Engineer: The target is the glutathione S-transferases subfamily 4 C-terminal domain-containing protein from Gammaproteobacteria: MRSDLMPIREERPTDVVFAGAKKAPLTAEGKASAEKLFAMAEHLLVLGQPNLFGEWCIADTDLALMINRLVLHGDEVPERLVDYATFQWQRASVQRFIALSAKQSG

The starting nanobody, numbered sequentially along its chain, is: QVQLVESGGALVQPGGSLRLSCAASGFTSDTHYDRWYRQAPGKEREWVAGIYGAGGSTSYEDSVEGRFTISRDDARNTVYLQMNSLKPEDTAVYYCTKLTIDYSTYRFEYYWGQGTQVTVSS

Predicted structure:
Amino acid sequence: MRSDLMPIREERPTDVVFAGAKKAPLTAEGKASAEKLFAMAEHLLVLGQPNLFGEWCIADTDLALMINRLVLHGDEVPERLVDYATFQWQRASVQRFIALSAKQSG
Amino acid sequence: QVQLVESGGALVQPGGSLRLSCAASGFTSDTHYDRWYRQAPGKEREWVAGIYGAGGSTSYEDSVEGRFTISRDDARNTVYLQMNSLKPEDTAVYYCTKLTIDYSTYRFEYYWGQGTQVTVSS
């Protein structure tokens, strides 16, 4: 659930992603939130298509952004999820979404 | 500009040891996400080991776990692969990789070195 992931959004805000900001180490809440994110993401990758296309394109972007908040900060992320998130990030549709989000954040 | 340079590859006998180095220069961002891959003649490139995050968590391909150790020296911008108990099947060109992001384009950049040859001769 996205509410379970709020500590990640709070502790790794979008300036980590778009400006390389450095933040404090994850709190216990941040770590627990990250573990839930990883479990959910790994479950989806085992059960689903590598592409969540159609309506899942937006979901892939959001999931990639959530994971990459941690990757870009240098937090520990399971290797498979780094590969997934960086792959999704490079897609043209995801890059378009990132560019729009960067403008809104700036 | 940006450069990854592997070194330390050599010819060794089975049971021997080598330490590979991967020196990074010119990088403006650091995700702390570094890996070693290898490619044997006629085979696909395969992942060997990775070191992840500022805490330096490590992971290994099954056939090298217990024999290979990846480590990082942030002060020297260098990643190492210590290879012990080498076997003929470890013969390959070894590549290091580094994941970065370009903040002007918001694209990940996946950089590869040119490789260093390891040969384990029986």
């Amino acid at each position: 659930m996205r509410s379970d992931l709020m500590p990640i959004r709070e502790e790794r805000p979008t300036d980590v992603v778009f400006a390389g900001a450095k933040k404090a180490p994850l709190t216990a809440e941040g770590k627990a939130s990250a573990e839930k994110l990883f479990a959910m993401a790994e479950h989806l990758l085992v059960l689903g298509q590598p592409n969540l296309f159609g309506e899942w394109c937006i979901a892939d972007t959001d999931l990639a952004l959530m994971i990459n908040r941690l990757v870009l900060h240098g937090d520990e992320v399971p290797e498979r999820l780094v590969d997934y998130a960086t792959f999704q990030w490079q897609r043209a549709s995801v890059q378009r979404f990132i560019a729009l989000s960067a403008k809104q954040s700036g | 500009q940006v450069q990854l340079v592997e070194s330390g590859g050599a010819l060794v006998q089975p049971g021997g040891s080598l330490r590979l180095s991967c020196a990074a220069s010119g990088f403006t961002s650091d995700t702390h996400y570094d890996r070693w891959y290898r490619q044997a003649p006629g085979k696909e490139r395969e992942w060997v080991a990775g070191i992840y995050g500022a805490g330096g968590s490590t992971s290994y391909e099954d056939s090298v776990e217990g024999r290979f150790t990846i480590s990082r020296d942030d002060a020297r911008n260098t990643v190492y692969l210590q290879m012990n108990s080498l076997k003929p099947e470890d013969t390959a060109v070894y590549y290091c990789t580094k994941l970065t992001i370009d903040y002007s384009t918001y694209r990940f950049e996946y950089y590869w070195g040119q490789g260093t040859q390891v040969t384990v001769s029986s």

Analyst: All structures and binding effects here are computed rather than measured, and may be mistaken.

Engineer: True or false: the binder change I101F, in CDR3, outperforms the starting design.

Analyst: True, by prediction, so it becomes the template for the next step. I101 touches target L72, whereas phenylalanine also reaches target W89, probably because its ring covers more of that hydrophobic patch. Binder Y103 also gains a hydrogen bond to the target's V16 backbone.

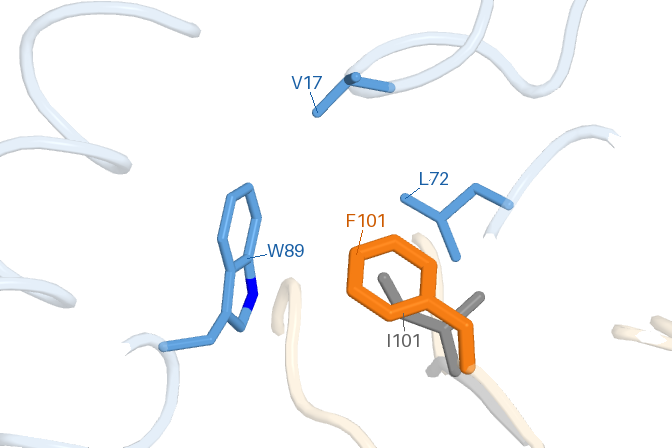
I101F is shown with the old side chain in gray, the new in orange, and target V17, L72 and W89 in blue. In every panel, a dashed line is a polar contact in that particular model; the description keeps to bonds found in a majority of the models.

Engineer: What consequence does Y52A, in CDR2, have for binding?

Analyst: Predicted binding becomes stronger, and this is the new template. Alanine gives up the tyrosine's packing and hydrogen bond with target E79, but binder Y33 gains a hydrogen bond to the target's V77 backbone. A smaller neighbor may let Y33 settle better.

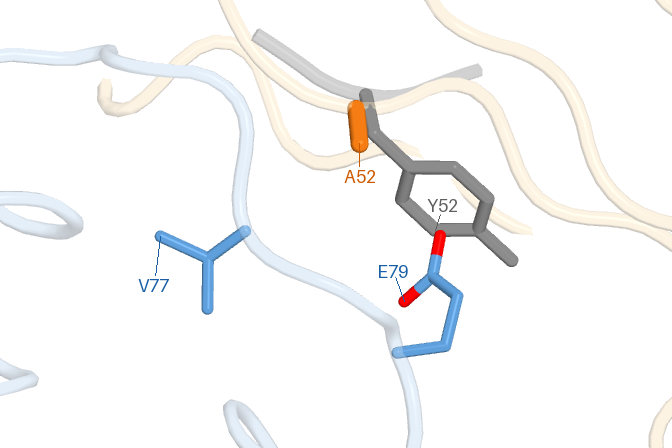
Y52A is shown with target V77 and E79.

Engineer: Does G50P, also in CDR2, improve affinity?

Analyst: No, predicted affinity drops, so the template stays. Either residue only grazes target E79, but binder Y33 and F108 lose contact with target V71, and Y33 loses its hydrogen bond to the target's D75 backbone. Rigid proline may distort their support.

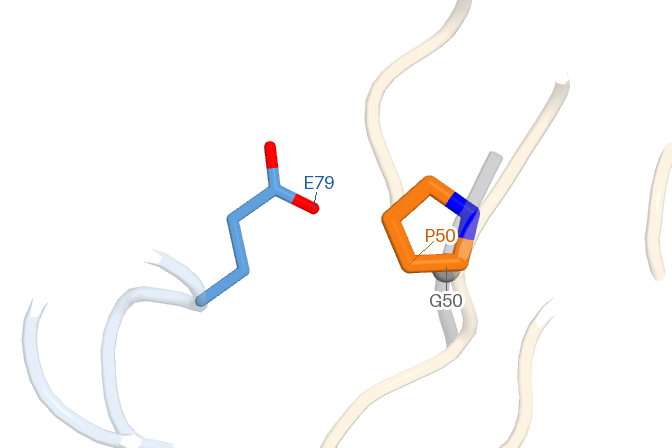
G50P is shown with target E79.

Engineer: Is the binder worse than the template after Y33L, in CDR1?

Analyst: Yes, it is predicted to bind far worse. The tyrosine lies against target V71 and V82 and hydrogen-bonds to the D75 and V77 backbones. With leucine, no reliable binding arrangement emerges, plausibly because both ring and hydroxyl are gone.

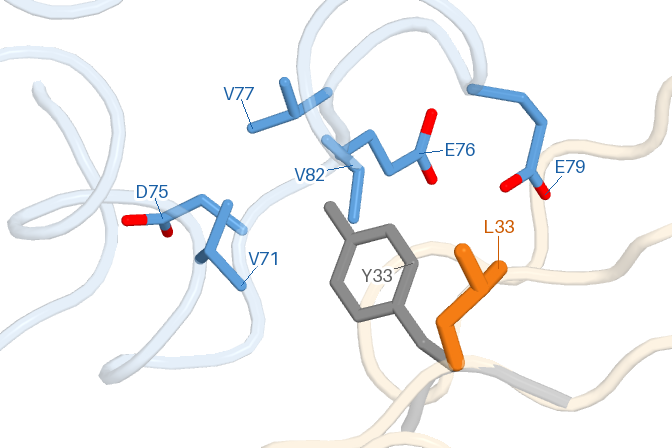
Y33L is overlaid on the template's pose, with target V71, D75, V77 and V82.

Engineer: Would G55R, in CDR2, be a gain or a loss?

Analyst: A predicted loss. Glycine skims target E76, and arginine finds no lasting partner despite that nearby negative charge. Binder R35 gains packing against target E79, so the contacts do not explain the decline.

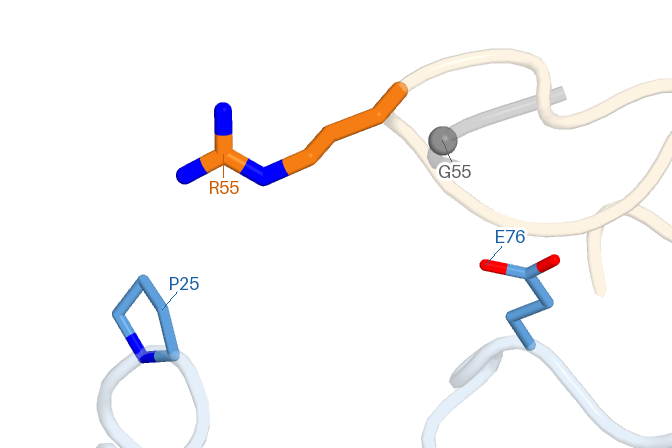
G55R is shown with target P25 and E76.

Engineer: Does Y33I weaken or strengthen the binder's grip?

Analyst: It greatly weakens the predicted grip, so Y33 stays. As with leucine, the complex cannot be placed with confidence. Hydrophobic bulk alone apparently cannot replace a ring that meets the target's valines while its hydroxyl bonds to the target's backbone.

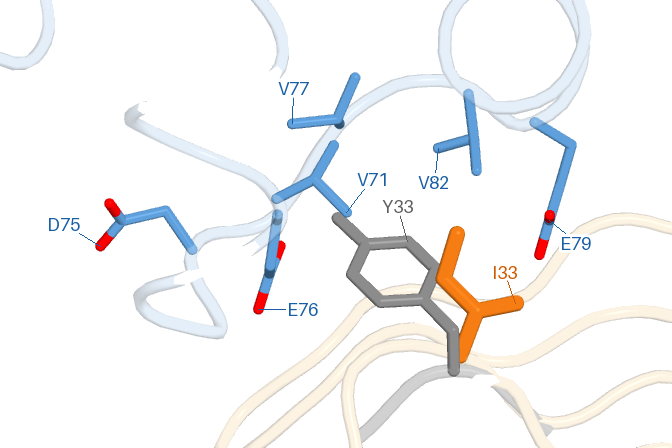
Y33I is overlaid on the template's pose, with target V71, D75, V77 and V82.

Engineer: True or false: Y110D, in CDR3, would outperform the template.

Analyst: False, it is expected to underperform badly. Tyrosine only brushes target V82, D83 and T86; aspartate holds no stable contact, and the binder shifts position. Repulsion from target D83 is a likely cause.

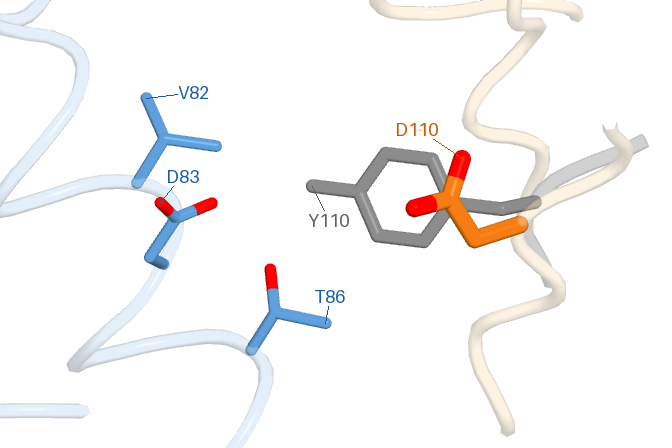
Y110D is shown with target V82, D83 and T86.

Engineer: What do Y33R, A52S and F101W, one in each CDR, do together?

Analyst: Modelled binding becomes weaker, and none is kept. R33 forms a salt bridge with target E79 but lacks tyrosine's contacts with target V71 and D75. S52 has no consistent partner, while W101 still meets target L72 and W89. Binder A54 loses its backbone hydrogen bond with target G74. No single change can be blamed.

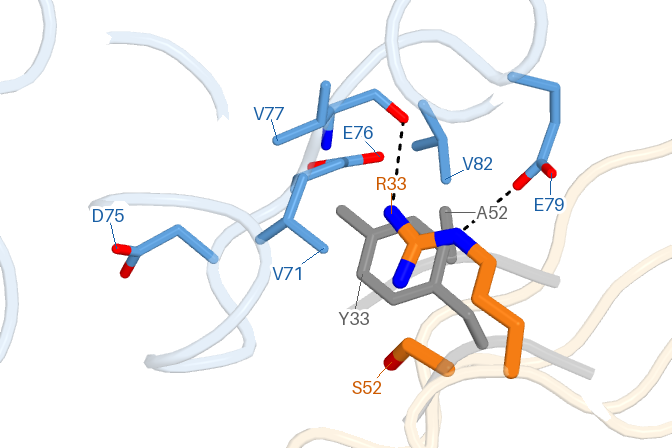
Y33R and A52S are shown with target V71, D75, V77, E79 and V82.

Engineer: Does affinity improve with T31M and R35S in CDR1, plus R107G in CDR3?

Analyst: No, computed affinity drops sharply, leaving no dependable pose. In the template, T31 makes only glancing contact, R107 rests against target Q95, and R35 forms salt bridges with target E79 and D83. Losing that charge pairing may matter most, though this step does not isolate it.

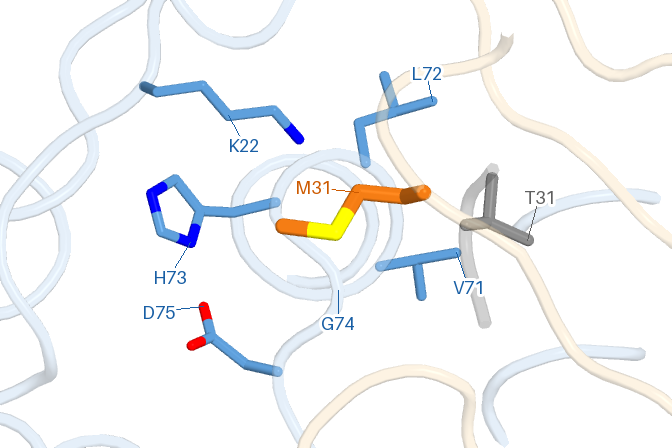
T31M is overlaid on the template's pose, with target V71, L72 and G74.

Engineer: Is the binder worse after H32D and R35K in CDR1, with Y106S in CDR3?

Analyst: Yes, far worse in the prediction, with no trustworthy placement. H32 hardly meets target G74, but Y106 packs against target F18, I98 and A102, a surface serine is too small to cover. Lysine keeps R35's charge without its branched hydrogen-bonding group. Any of these changes could contribute.

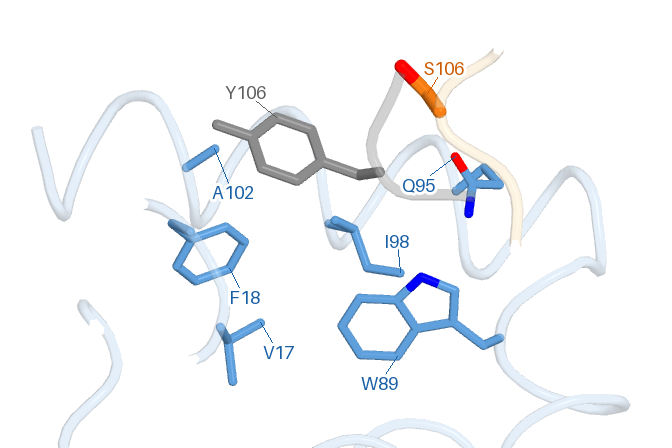
Y106S is overlaid on the template's pose, with target F18, W89, Q95, I98 and A102.

Engineer: Would G53K in CDR2, with R107H and Y110V in CDR3, be a gain or a loss?

Analyst: A predicted gain, and all three enter the template. Where glycine made light contact, K53 forms a backbone hydrogen bond with target G74, despite approaching the target's positive K22. H107 adds a hydrogen bond to target Q95, and V110 gives up tyrosine's faint contacts. Binder H32 also engages target L72. The credit cannot be divided.

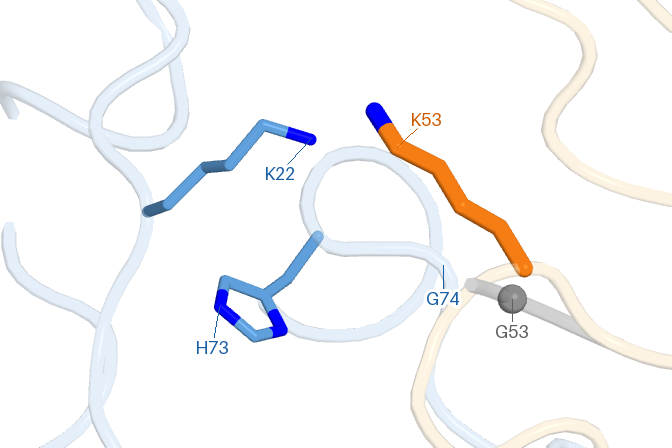
G53K is shown with target K22, H73 and G74, the old binder overlaid on the new pose.

Engineer: Does A52K weaken or strengthen the grip?

Analyst: It weakens the modelled grip, so alanine stays. Lysine presses on target G74, which alanine only skirts, but binder Y33 trades its contacts with target V71, G74 and D75 for E79. As with tyrosine at 52, bulk here seems to disturb Y33.

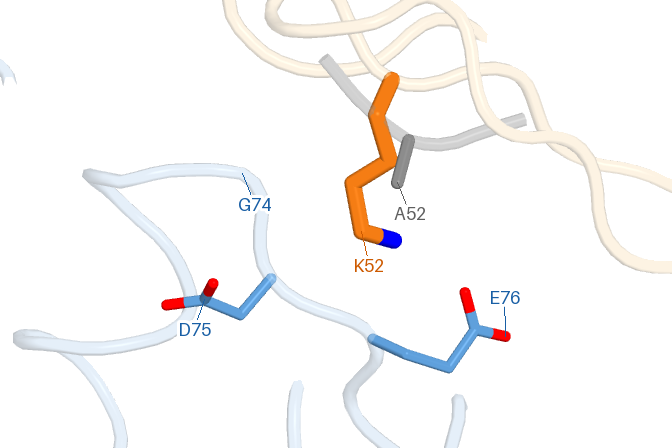
A52K is shown with target G74, D75 and E76.

Engineer: True or false: H32L, with F101I and F108L in CDR3, would outperform the template.

Analyst: False, it is predicted to fall far short. L32 still touches target L72 but loses histidine's hydrogen bond to its backbone. I101 no longer reaches target W89, L108 loses target V71, and binder Y103 lets go of target V16 and F18. The earlier I101F result suggests that removing that ring is part of the cost.

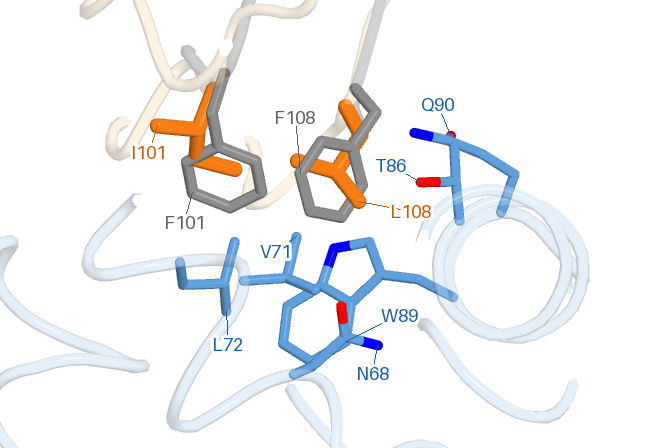
F108L and F101I are shown with target V71, L72, T86 and W89.

Engineer: What consequence does H107R have on its own?

Analyst: Essentially none; predicted binding is about the same, and the template keeps histidine. H107 packs and hydrogen-bonds with target Q95, whereas arginine only brushes target W89, Q90 and Q95. That bond therefore seems to add little.

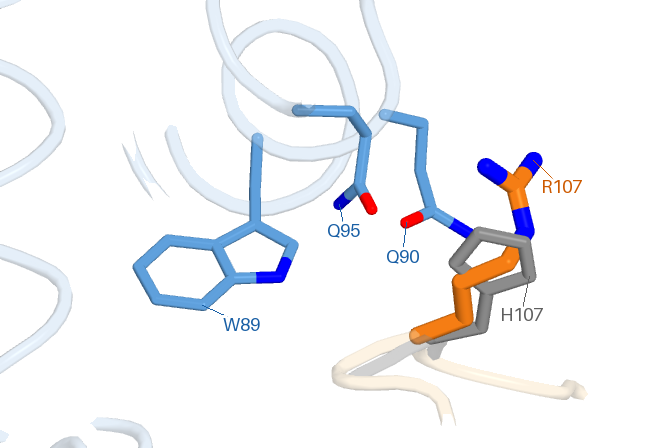
H107R is shown with target W89, Q90 and Q95.

Engineer: Do H32L, K53G and V110R together improve affinity?

Analyst: Yes, predicted affinity improves, and this becomes the template. R110 forms a salt bridge with target D83, where valine had no partner. G53 gives up a backbone bond but removes a positive charge near target K22, which now pairs with binder D30. L32 keeps the packing against target L72. Better charge matching may explain the combined gain.

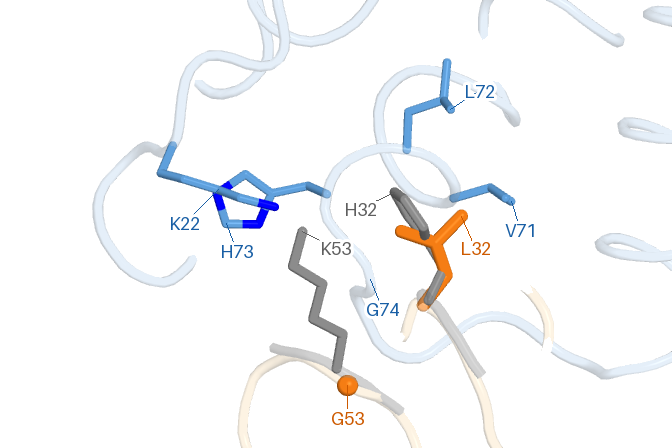
H32L and K53G are shown with target K22, L72 and G74.

Engineer: Is the binder worse after A52S, F101Y and H107R?

Analyst: Yes, it is expected to bind far worse, so the template stands. S52 and Y101 add hydrogen bonds to target G74 and W89 respectively, but binder A54, S57 and position 107 lose theirs to target G74, E76 and Q95. Since H107R alone was neutral earlier, the new hydroxyls are likelier culprits, perhaps because burying them is costly.

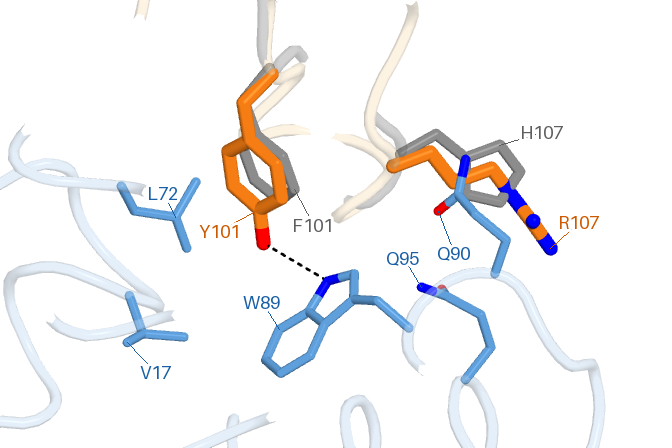
F101Y and H107R are shown with target L72, W89, Q90 and Q95.

Engineer: Would D30E in CDR1, with Y103F and F108I in CDR3, be a gain or a loss?

Analyst: A large predicted loss. E30 preserves the salt bridge with target K22. F103, lacking the hydroxyl, loses the bond to the target's V16 backbone and contact with F18, while I108 falls short of target N68 and V71. Both CDR3 changes plausibly contribute.

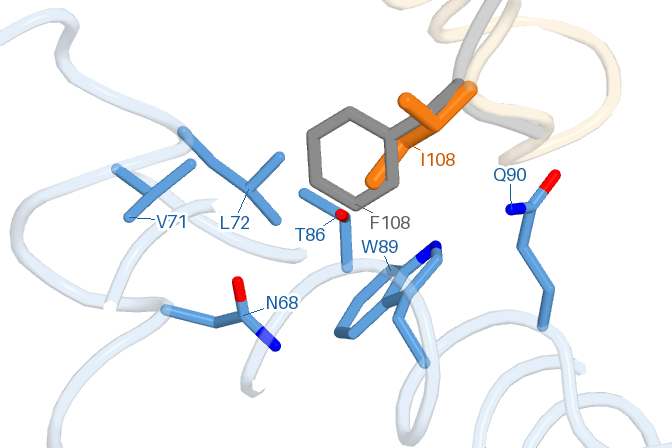
F108I is shown with target N68, V71, L72, T86 and W89.

Engineer: Do Y106T, H107S and F108Y, all in CDR3, weaken or strengthen the grip?

Analyst: They weaken the computed grip. T106 still hydrogen-bonds with target W89 and Q95 but abandons F18, I98 and A102. S107 loses the bond to target Q95, while Y108 keeps its packing and adds a bond to target N68. The lost hydrophobic coverage may outweigh that addition.

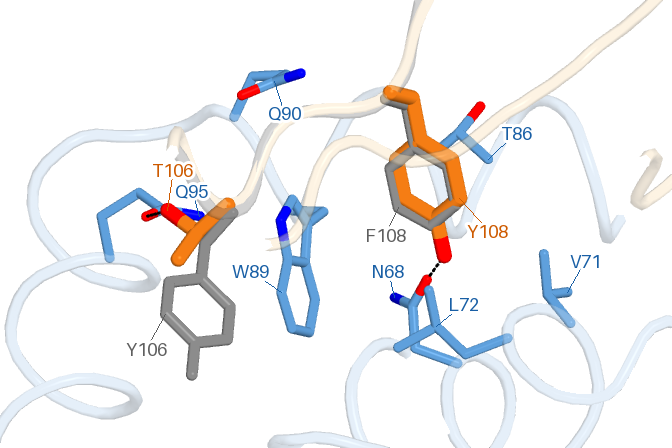
F108Y and Y106T are shown with target N68, L72, W89 and Q95.

Engineer: Does R35H, in CDR1, improve affinity?

Analyst: No, predicted affinity drops steeply, and no convincing pose remains. Arginine packs against target E79, bonds to its backbone and forms a salt bridge with target D83. Histidine, shorter and mostly uncharged, probably cannot serve this acidic patch.

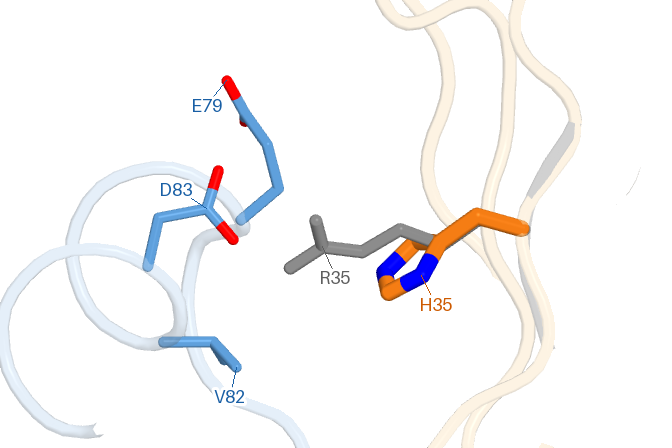
R35H is overlaid on the template's pose, with target E79, V82 and D83.

Engineer: Which design ranks best overall?

Analyst: The template carrying H32L, Y52A, I101F, R107H and Y110R relative to the start, which it is predicted to outperform by far: QVQLVESGGALVQPGGSLRLSCAASGFTSDTLYDRWYRQAPGKEREWVAGIAGAGGSTSYEDSVEGRFTISRDDARNTVYLQMNSLKPEDTAVYYCTKLTFDYSTYHFERYWGQGTQVTVSS

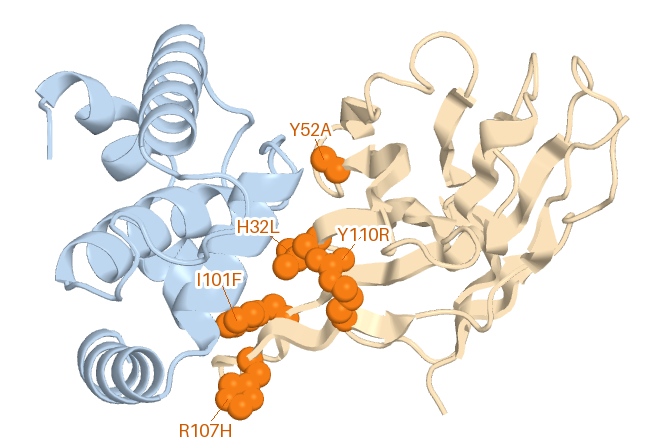
The final complex is shown with the target pale blue, the binder pale orange, and side chains that differ from the start as orange spheres.

Engineer: What does this target want from a binder?

Analyst: The predictions favor an aromatic CDR3: F101 and F108 around target L72 and W89, Y103 along target V16 to G20, and Y106 against target F18, I98 and A102. Of those, only position 101 is changed in isolation. In CDR1 they strongly favor Y33, for its ring and hydroxyl, and R35, facing target E79 and D83.

Around that core, they favor a small alanine at binder position 52 and, on evidence from combined changes, complementary charges: R110 for target D83 and D30 for target K22. Binder position 107 accepts histidine or arginine. They disfavor aspartate at 110, proline at 50, arginine at 55, bulk at 52, and smaller side chains in place of the central rings.